# A nanobody against a putative CheW, mutation by mutation

Our target was a putative CheW from Geobacteraceae: MKDGTKRLLIFNVQERRYALGLQDVAEVMEPPPTFPIPRAPGWFKGVMNFHGSLVSVLDLAKFLKIGSAVRPGKVLVLDRCIASLALMVDRVETIVSDDNVLGEVAGSEPMVAKVLNTADGEVKLLAVEALLAELEETMNREV

Our starting binder was this nanobody: DVQLQASGGGSVQAGGSLRLSCVASQNLSNFISMGWYRQVPGSQRERVALILGSRITYAGSVEGRFTISRDNAKNSIYLQMNNLKPEDSAVYYCRAFMFGIYWGQGTQVTVSS

Structure prediction before any mutation:
Amino acid sequence: MKDGTKRLLIFNVQERRYALGLQDVAEVMEPPPTFPIPRAPGWFKGVMNFHGSLVSVLDLAKFLKIGSAVRPGKVLVLDRCIASLALMVDRVETIVSDDNVLGEVAGSEPMVAKVLNTADGEVKLLAVEALLAELEETMNREV
Amino acid sequence: DVQLQASGGGSVQAGGSLRLSCVASQNLSNFISMGWYRQVPGSQRERVALILGSRITYAGSVEGRFTISRDNAKNSIYLQMNNLKPEDSAVYYCRAFMFGIYWGQGTQVTVSS
Repeated sequence: MKDGTKRLLIFNVQERRYALGLQDVAEVMEPPPTFPIPRAPGWFKGVMNFHGSLVSVLDLAKFLKIGSAVRPGKVLVLDRCIASLALMVDRVETIVSDDNVLGEVAGSEPMVAKVLNTADGEVKLLAVEALLAELEETMNREV
Repeated sequence: DVQLQASGGGSVQAGGSLRLSCVASQNLSNFISMGWYRQVPGSQRERVALILGSRITYAGSVEGRFTISRDNAKNSIYLQMNNLKPEDSAVYYCRAFMFGIYWGQGTQVTVSS
């Protein structure tokens, strides 16, 4: 779509509303079986097989330090061009057009780019690049 | 499991060039990040270059002189090091991040005045 309209995927983690650009998400799926990795940090759930490739699964609630994943949950697989990473979230609400965003302010929380005002309330736009950078930095400190 | 094999070190005169290679035992697309680190005895390993998703970053001390690259078909990443200085002498390690941090064996780079 070349008219500048963006779509946002709205999802929940521990009763908080987040958004991702829909183009950043390759697939929303039910949590698949994962292969556990000994001694991985608690916020990694494991590895899943995604169309023949291995993808790491992150418990987003644990990584954000706001709780733990709620079962059964949903998995948001990121576009491969972004990272070999999937996010476990509590549920997916809806998809909205960014034309329906009534206002925005800069985010003050880590990994939140903006807080968007929509007709159904505020959502926190997740800054994917900041999420990846924080993930990398956290793993470096644990080495 | 993940195995990384680094190679390409050696001795060169200041101003010279070297190219380091690192072969991974898995598809590079399975990693969240890949990079090169270096260590001088008695110091901690320092990040030299990092590929994180689609972005590449360098330590300030090597920017403009070193270039990291990848070849997915060969499961390899490279570090082209140009205009080498004695301060670049170190053991160089490749590193990959998937669920944990995986290190290759070091390859020695020695730059003489």

Numbering runs sequentially along each chain, not by an antibody scheme. Every structure and binding effect here was computed, not measured.

Let's look at the site. On one side lay a target helix carrying acidic E129, E136 and E137, along with L132, L135, M139 and N140. Beside it, loops and strands presented hydrophobic I37, F44, V47 and L54. The starting nanobody met the acids with arginines and laid its CDR3 across the hydrophobic surface.

## G to R at position 53

Our first trial, G to R at position 53 in CDR2, was inferior by the score. Glycine had only grazed the target's I82, whereas arginine packed against I82 and L132 and formed a salt bridge with E129. However, the binder's L52 and R55 lost their packing on the helix, so the new contacts may have come at their neighbours' expense. We kept the starting design.

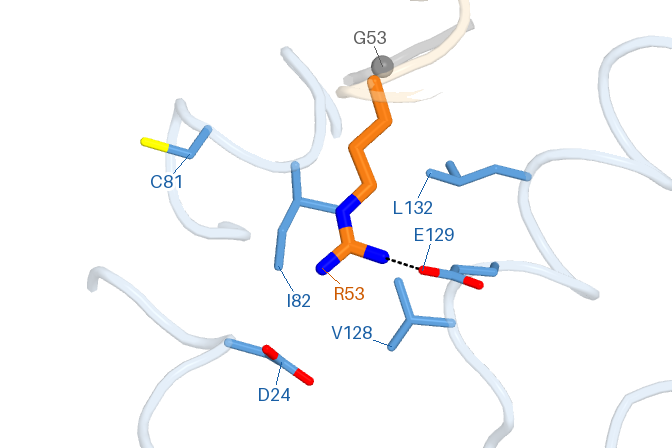
G to R at position 53, with the old side chain gray, the new one orange, and target residues including I82, E129 and L132 blue. Only one of the repeated predictions is pictured each time, with dashes for its possible hydrogen bonds; the description keeps to bonds found in a majority of the models.

## I to T at position 32

In CDR1, I to T at position 32 underperformed badly in silico, and no reliable pose emerged. Isoleucine had made only glancing contact with the target's F44, S56, S84, L85 and L135. Perhaps a smaller, polar side chain suited that largely hydrophobic spot poorly, or isoleucine supported the loop's shape.

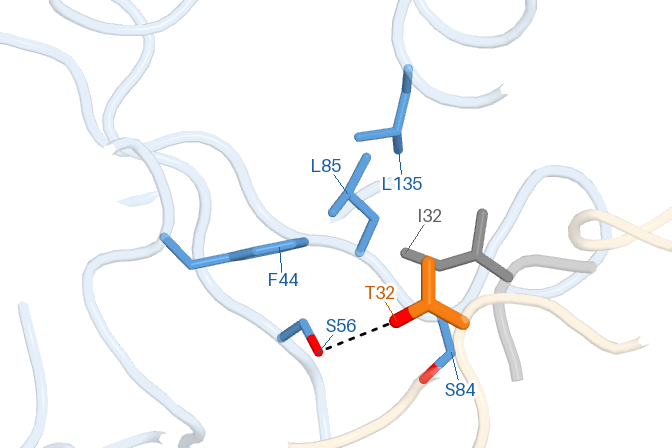
I to T at position 32, near target F44, S56, L85 and L135.

## I to N at position 101

Moving to CDR3, I to N at position 101 was predicted to bind more tightly. Isoleucine had rested against the target's M139 and V143. Asparagine gave up V143 but stayed against M139 and hydrogen-bonded to its backbone. Near a helix end, backbone carbonyls often lack partners, and a short amide could plausibly supply one. This became the best design so far.

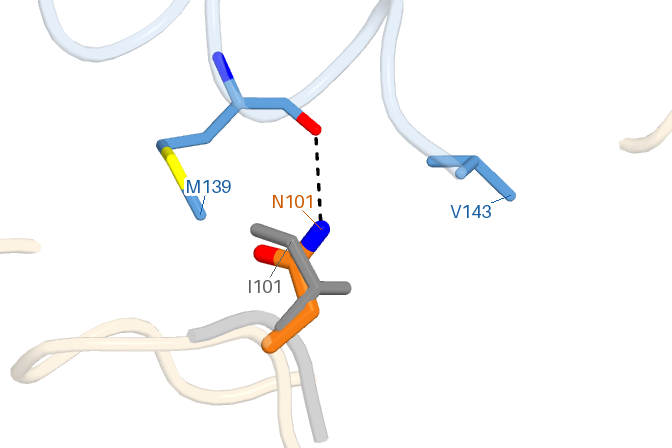
I to N at position 101, beside target M139 and V143.

## N to K at position 101

N to K at position 101 came out behind in the prediction. Lysine kept both interactions with the target's M139 and also reached the backbone of E142, but the binder's W103 lost contact with V143. Hydrogen bonding alone was evidently not enough, and length or charge may have been the cost. Asparagine stayed.

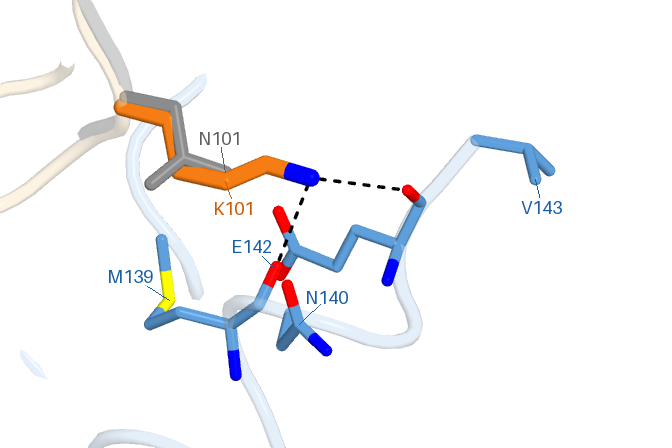
N to K at position 101, with target M139, E142 and V143.

## R to K at position 55, F to I at position 99

Together, R to K at position 55 and F to I at position 99 outperformed the best design so far in silico. At 55, neither residue held a stable contact in this comparison. At 99, phenylalanine had touched the target's I37, F44 and V47. Isoleucine added A40 and G46, and its backbone took over a hydrogen bond to target S56 from the binder's M98. A compact, branched side chain may have settled in more closely, but neither mutation was tested alone. Both were carried forward.

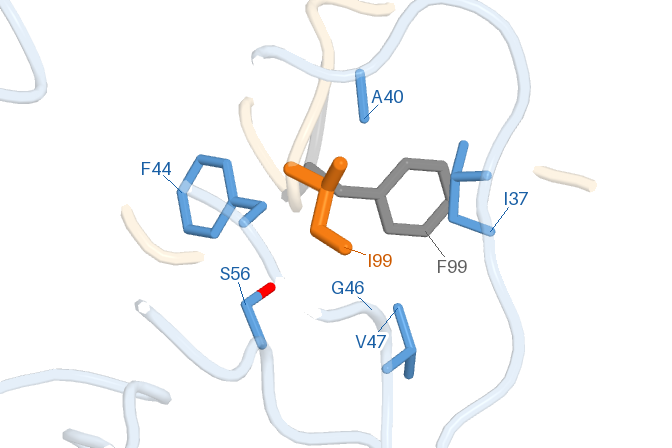
F to I at position 99, among target I37, A40, F44, G46, V47 and S56.

## F to Q at position 97

F to Q at position 97 was far inferior by the score. Phenylalanine had lain against the target's F44, L135 and M139, and with glutamine the complex could not be modelled confidently. A polar amide was probably a poor partner for that greasy patch.

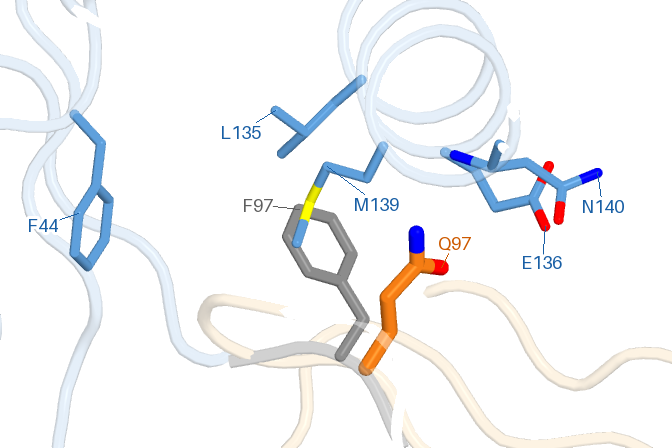
F to Q at position 97, facing target F44, L135 and M139.

## F to L at position 97

Would another hydrophobic residue do? F to L at position 97 came out far behind in the prediction, again without a dependable pose. Leucine kept the nonpolar character, so the ring's size and flat shape seemed to matter too.

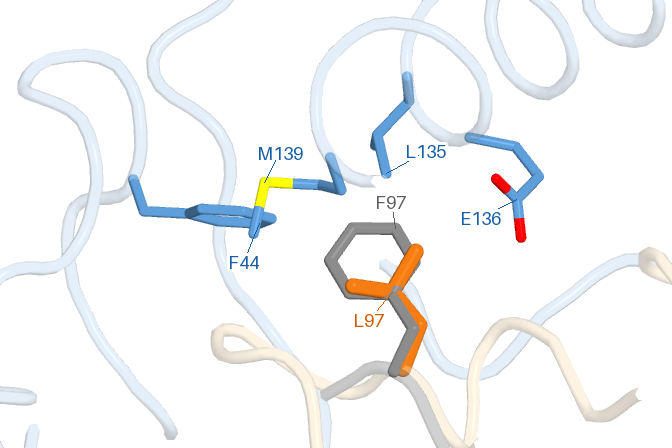
F to L at position 97, next to target F44, L135 and M139.

## M to H at position 98

Next door, M to H at position 98 was predicted to bind much more weakly. Histidine packed against the target's L54, as methionine had, and added hydrogen bonds to S56. Meanwhile, the binder's N30 lost its bonds to target L54 and S84, and I99 lost its bond to S56. The rigid, polar ring may have unsettled both loops.

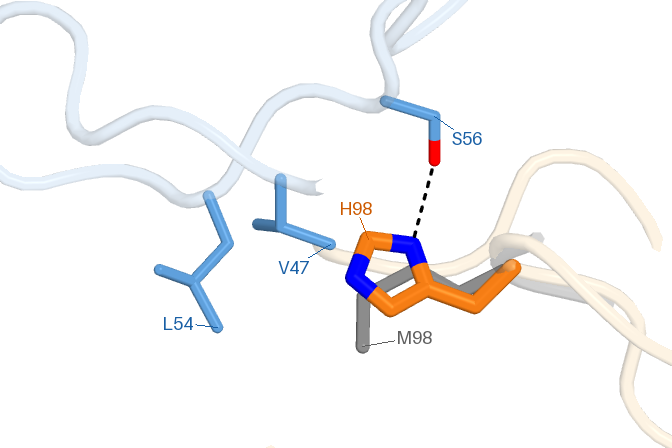
M to H at position 98, with target V47, L54 and S56.

## F to Y at position 97

F to Y at position 97 underperformed by a wide margin in silico. Tyrosine still touched the target's L135 and M139, but it left F44 and hydrogen-bonded to E136. New bonds appeared elsewhere, while the binder's R47 lost its salt bridge to target E137. The hydroxyl may have drawn the ring away from its hydrophobic seat. Phenylalanine stayed.

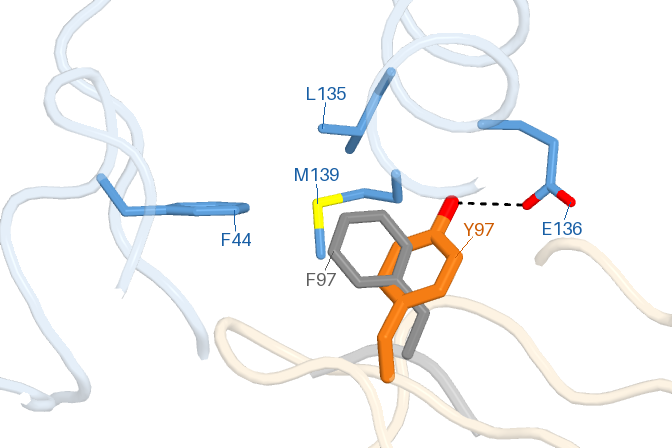
F to Y at position 97, among target F44, L135, E136 and M139.

## G to W at position 53, N to I at position 101

Combining G to W at position 53 with N to I at position 101 was far inferior by the score and gave no trustworthy pose. Tryptophan might have crowded the target's C81 and I82, which glycine had just brushed, and isoleucine could not replace asparagine's hydrogen bond. We could not divide the blame.

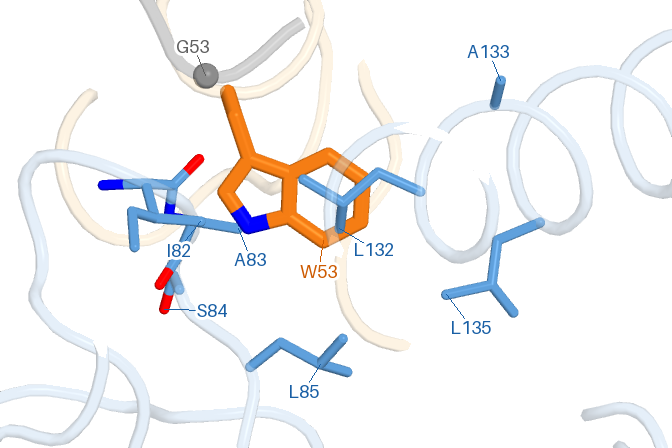
G to W at position 53, laid onto the earlier design's pose, near target I82, L85 and L132.

## G to I at position 100

G to I at position 100 came out ahead in the prediction. Glycine had hardly reached the target's M139, while isoleucine packed against target I37. The binder's I32 also gained contact with target S56, although I99 lost its hydrogen bond there. Covering more hydrophobic surface probably outweighed that loss, and this became the best design so far.

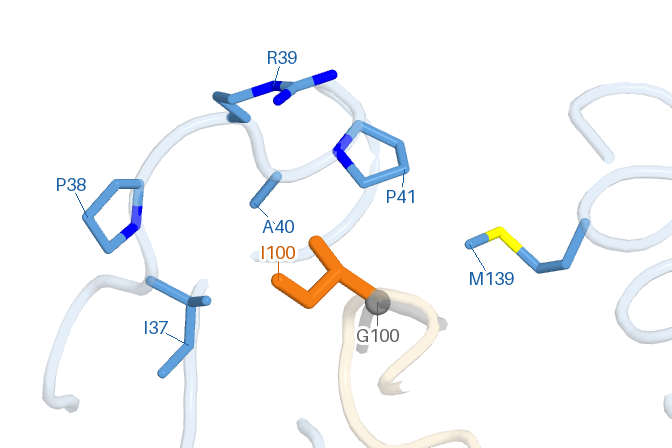
G to I at position 100, beside target I37, P38 and M139.

## N to L at position 101

With N to L at position 101, the nanobody was predicted to bind far more weakly. Leucine still lay against the target's M139 but could not bond to its backbone. Despite new hydrogen bonds elsewhere, the binder's R45 and W103 let go of target V143, and M98 left target L54. Since leucine resembles asparagine in shape, the amide itself appeared important.

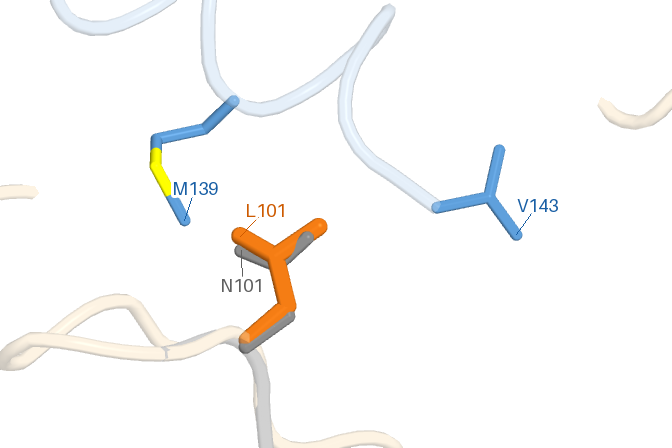
N to L at position 101, with target M139 and V143.

## N to Y at position 101, Y to E at position 102

The pairing of N to Y at position 101 and Y to E at position 102 underperformed severely in silico, leaving the pose uncertain. It removed the amide that bonded to the target's M139 and put a charge where tyrosine had skimmed target I37. Either could have been responsible.

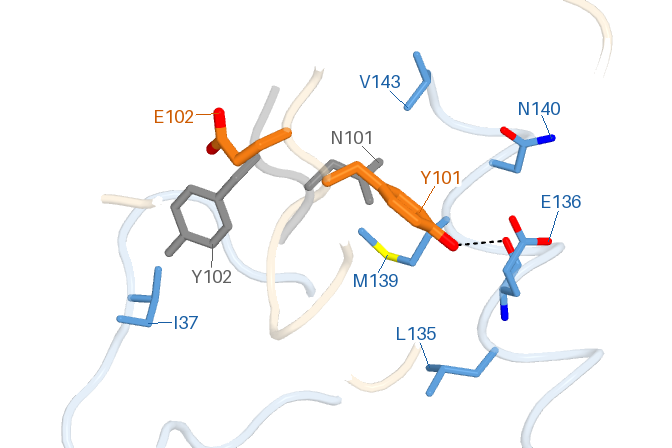
N to Y at position 101 and Y to E at position 102, near target I37, M139 and V143.

## I to F at position 99, N to A at position 101

I to F at position 99, with N to A at position 101, came out far behind in the prediction. Phenylalanine retained only the target's I37 and V47 from isoleucine's broad footprint, and alanine scarcely reached M139. CDR1 lost contacts too. Both mutations thinned the interface, so neither could be singled out.

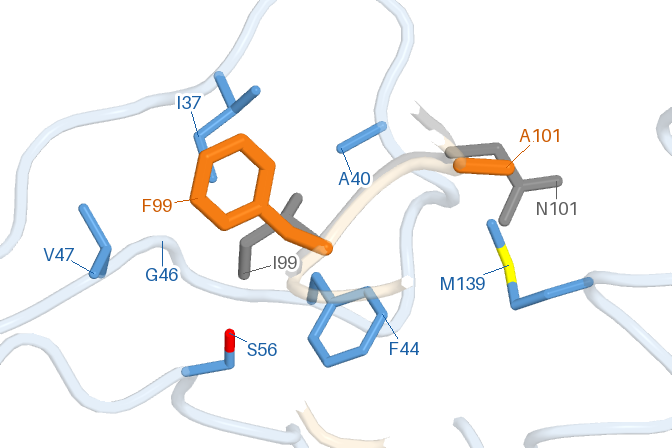
I to F at position 99 and N to A at position 101, with target I37, F44, V47 and M139.

## G to H at position 53, N to F at position 101

G to H at position 53, alongside N to F at position 101, was greatly inferior by the score. Histidine went well beyond glycine's light touch, bonding to the backbone of the target's C81 and I82 and packing against I82, E129 and L132. Phenylalanine touched target M139 and N140, but the backbone bond vanished, as did framework contacts with target N140 and V143. Those losses may have dominated, though the mutations were not separated.

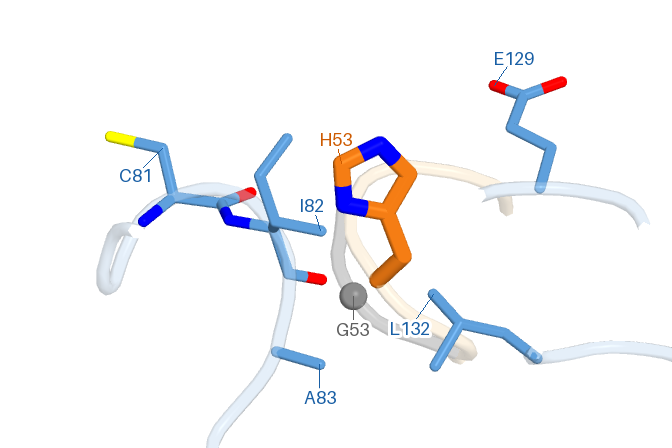
G to H at position 53, among target C81, I82, E129 and L132.

## I to P at position 99

I to P at position 99 came out about level in the prediction. Proline kept only the target's I37 and F44, while the binder's S54 gained hydrogen bonds to the backbone of target C81. Those bonds, or a stiffer loop, may have compensated, but the contacts did not settle it. We kept isoleucine.

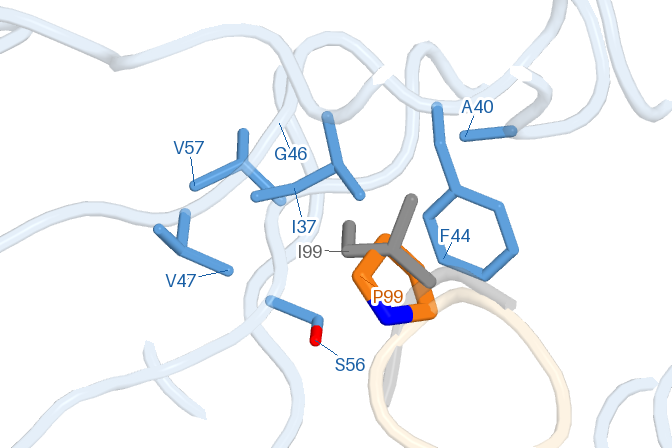
I to P at position 99, with target I37, A40, F44 and V47.

## The resulting design

The best design overall carried K55, I99, I100 and N101: DVQLQASGGGSVQAGGSLRLSCVASQNLSNFISMGWYRQVPGSQRERVALILGSKITYAGSVEGRFTISRDNAKNSIYLQMNNLKPEDSAVYYCRAFMIINYWGQGTQVTVSS

It was predicted to bind much more tightly than the starting nanobody, and its interface was modelled with confidence.

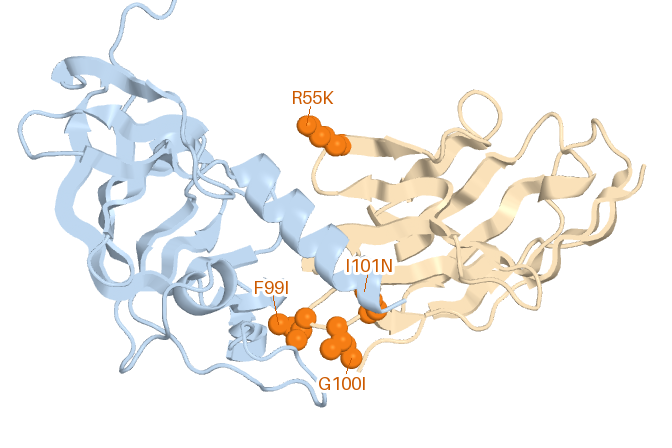
The whole final complex, with the target pale blue, the binder pale orange, and side chains that differ from the start as orange spheres.

## What this target wants

So what should we take home? The predictions favored a hydrophobic CDR3 with a polar anchor. Binder position 97 needed phenylalanine against the target's F44, L135 and M139, and even leucine or tyrosine fell far short. They favored methionine over histidine at 98, a compact isoleucine or proline at 99, and isoleucine at 100 to cover target I37. At 101, they preferred asparagine, a short, neutral partner for the target's M139 backbone.

Around that core, the binder's S29 and N30 bonded to the target backbone, and I32 sat against target F44. The binder's R47, K55 and R95 paired with the helix's glutamates, while Y37, R45 and W103 packed on target V143, although these roles were mostly untested.

The predictions argued against threonine at 32, hydrophobic or long charged residues at 101, and probably bulk at 53. They also warned against trusting added contacts, which repeatedly came with losses elsewhere in the interface.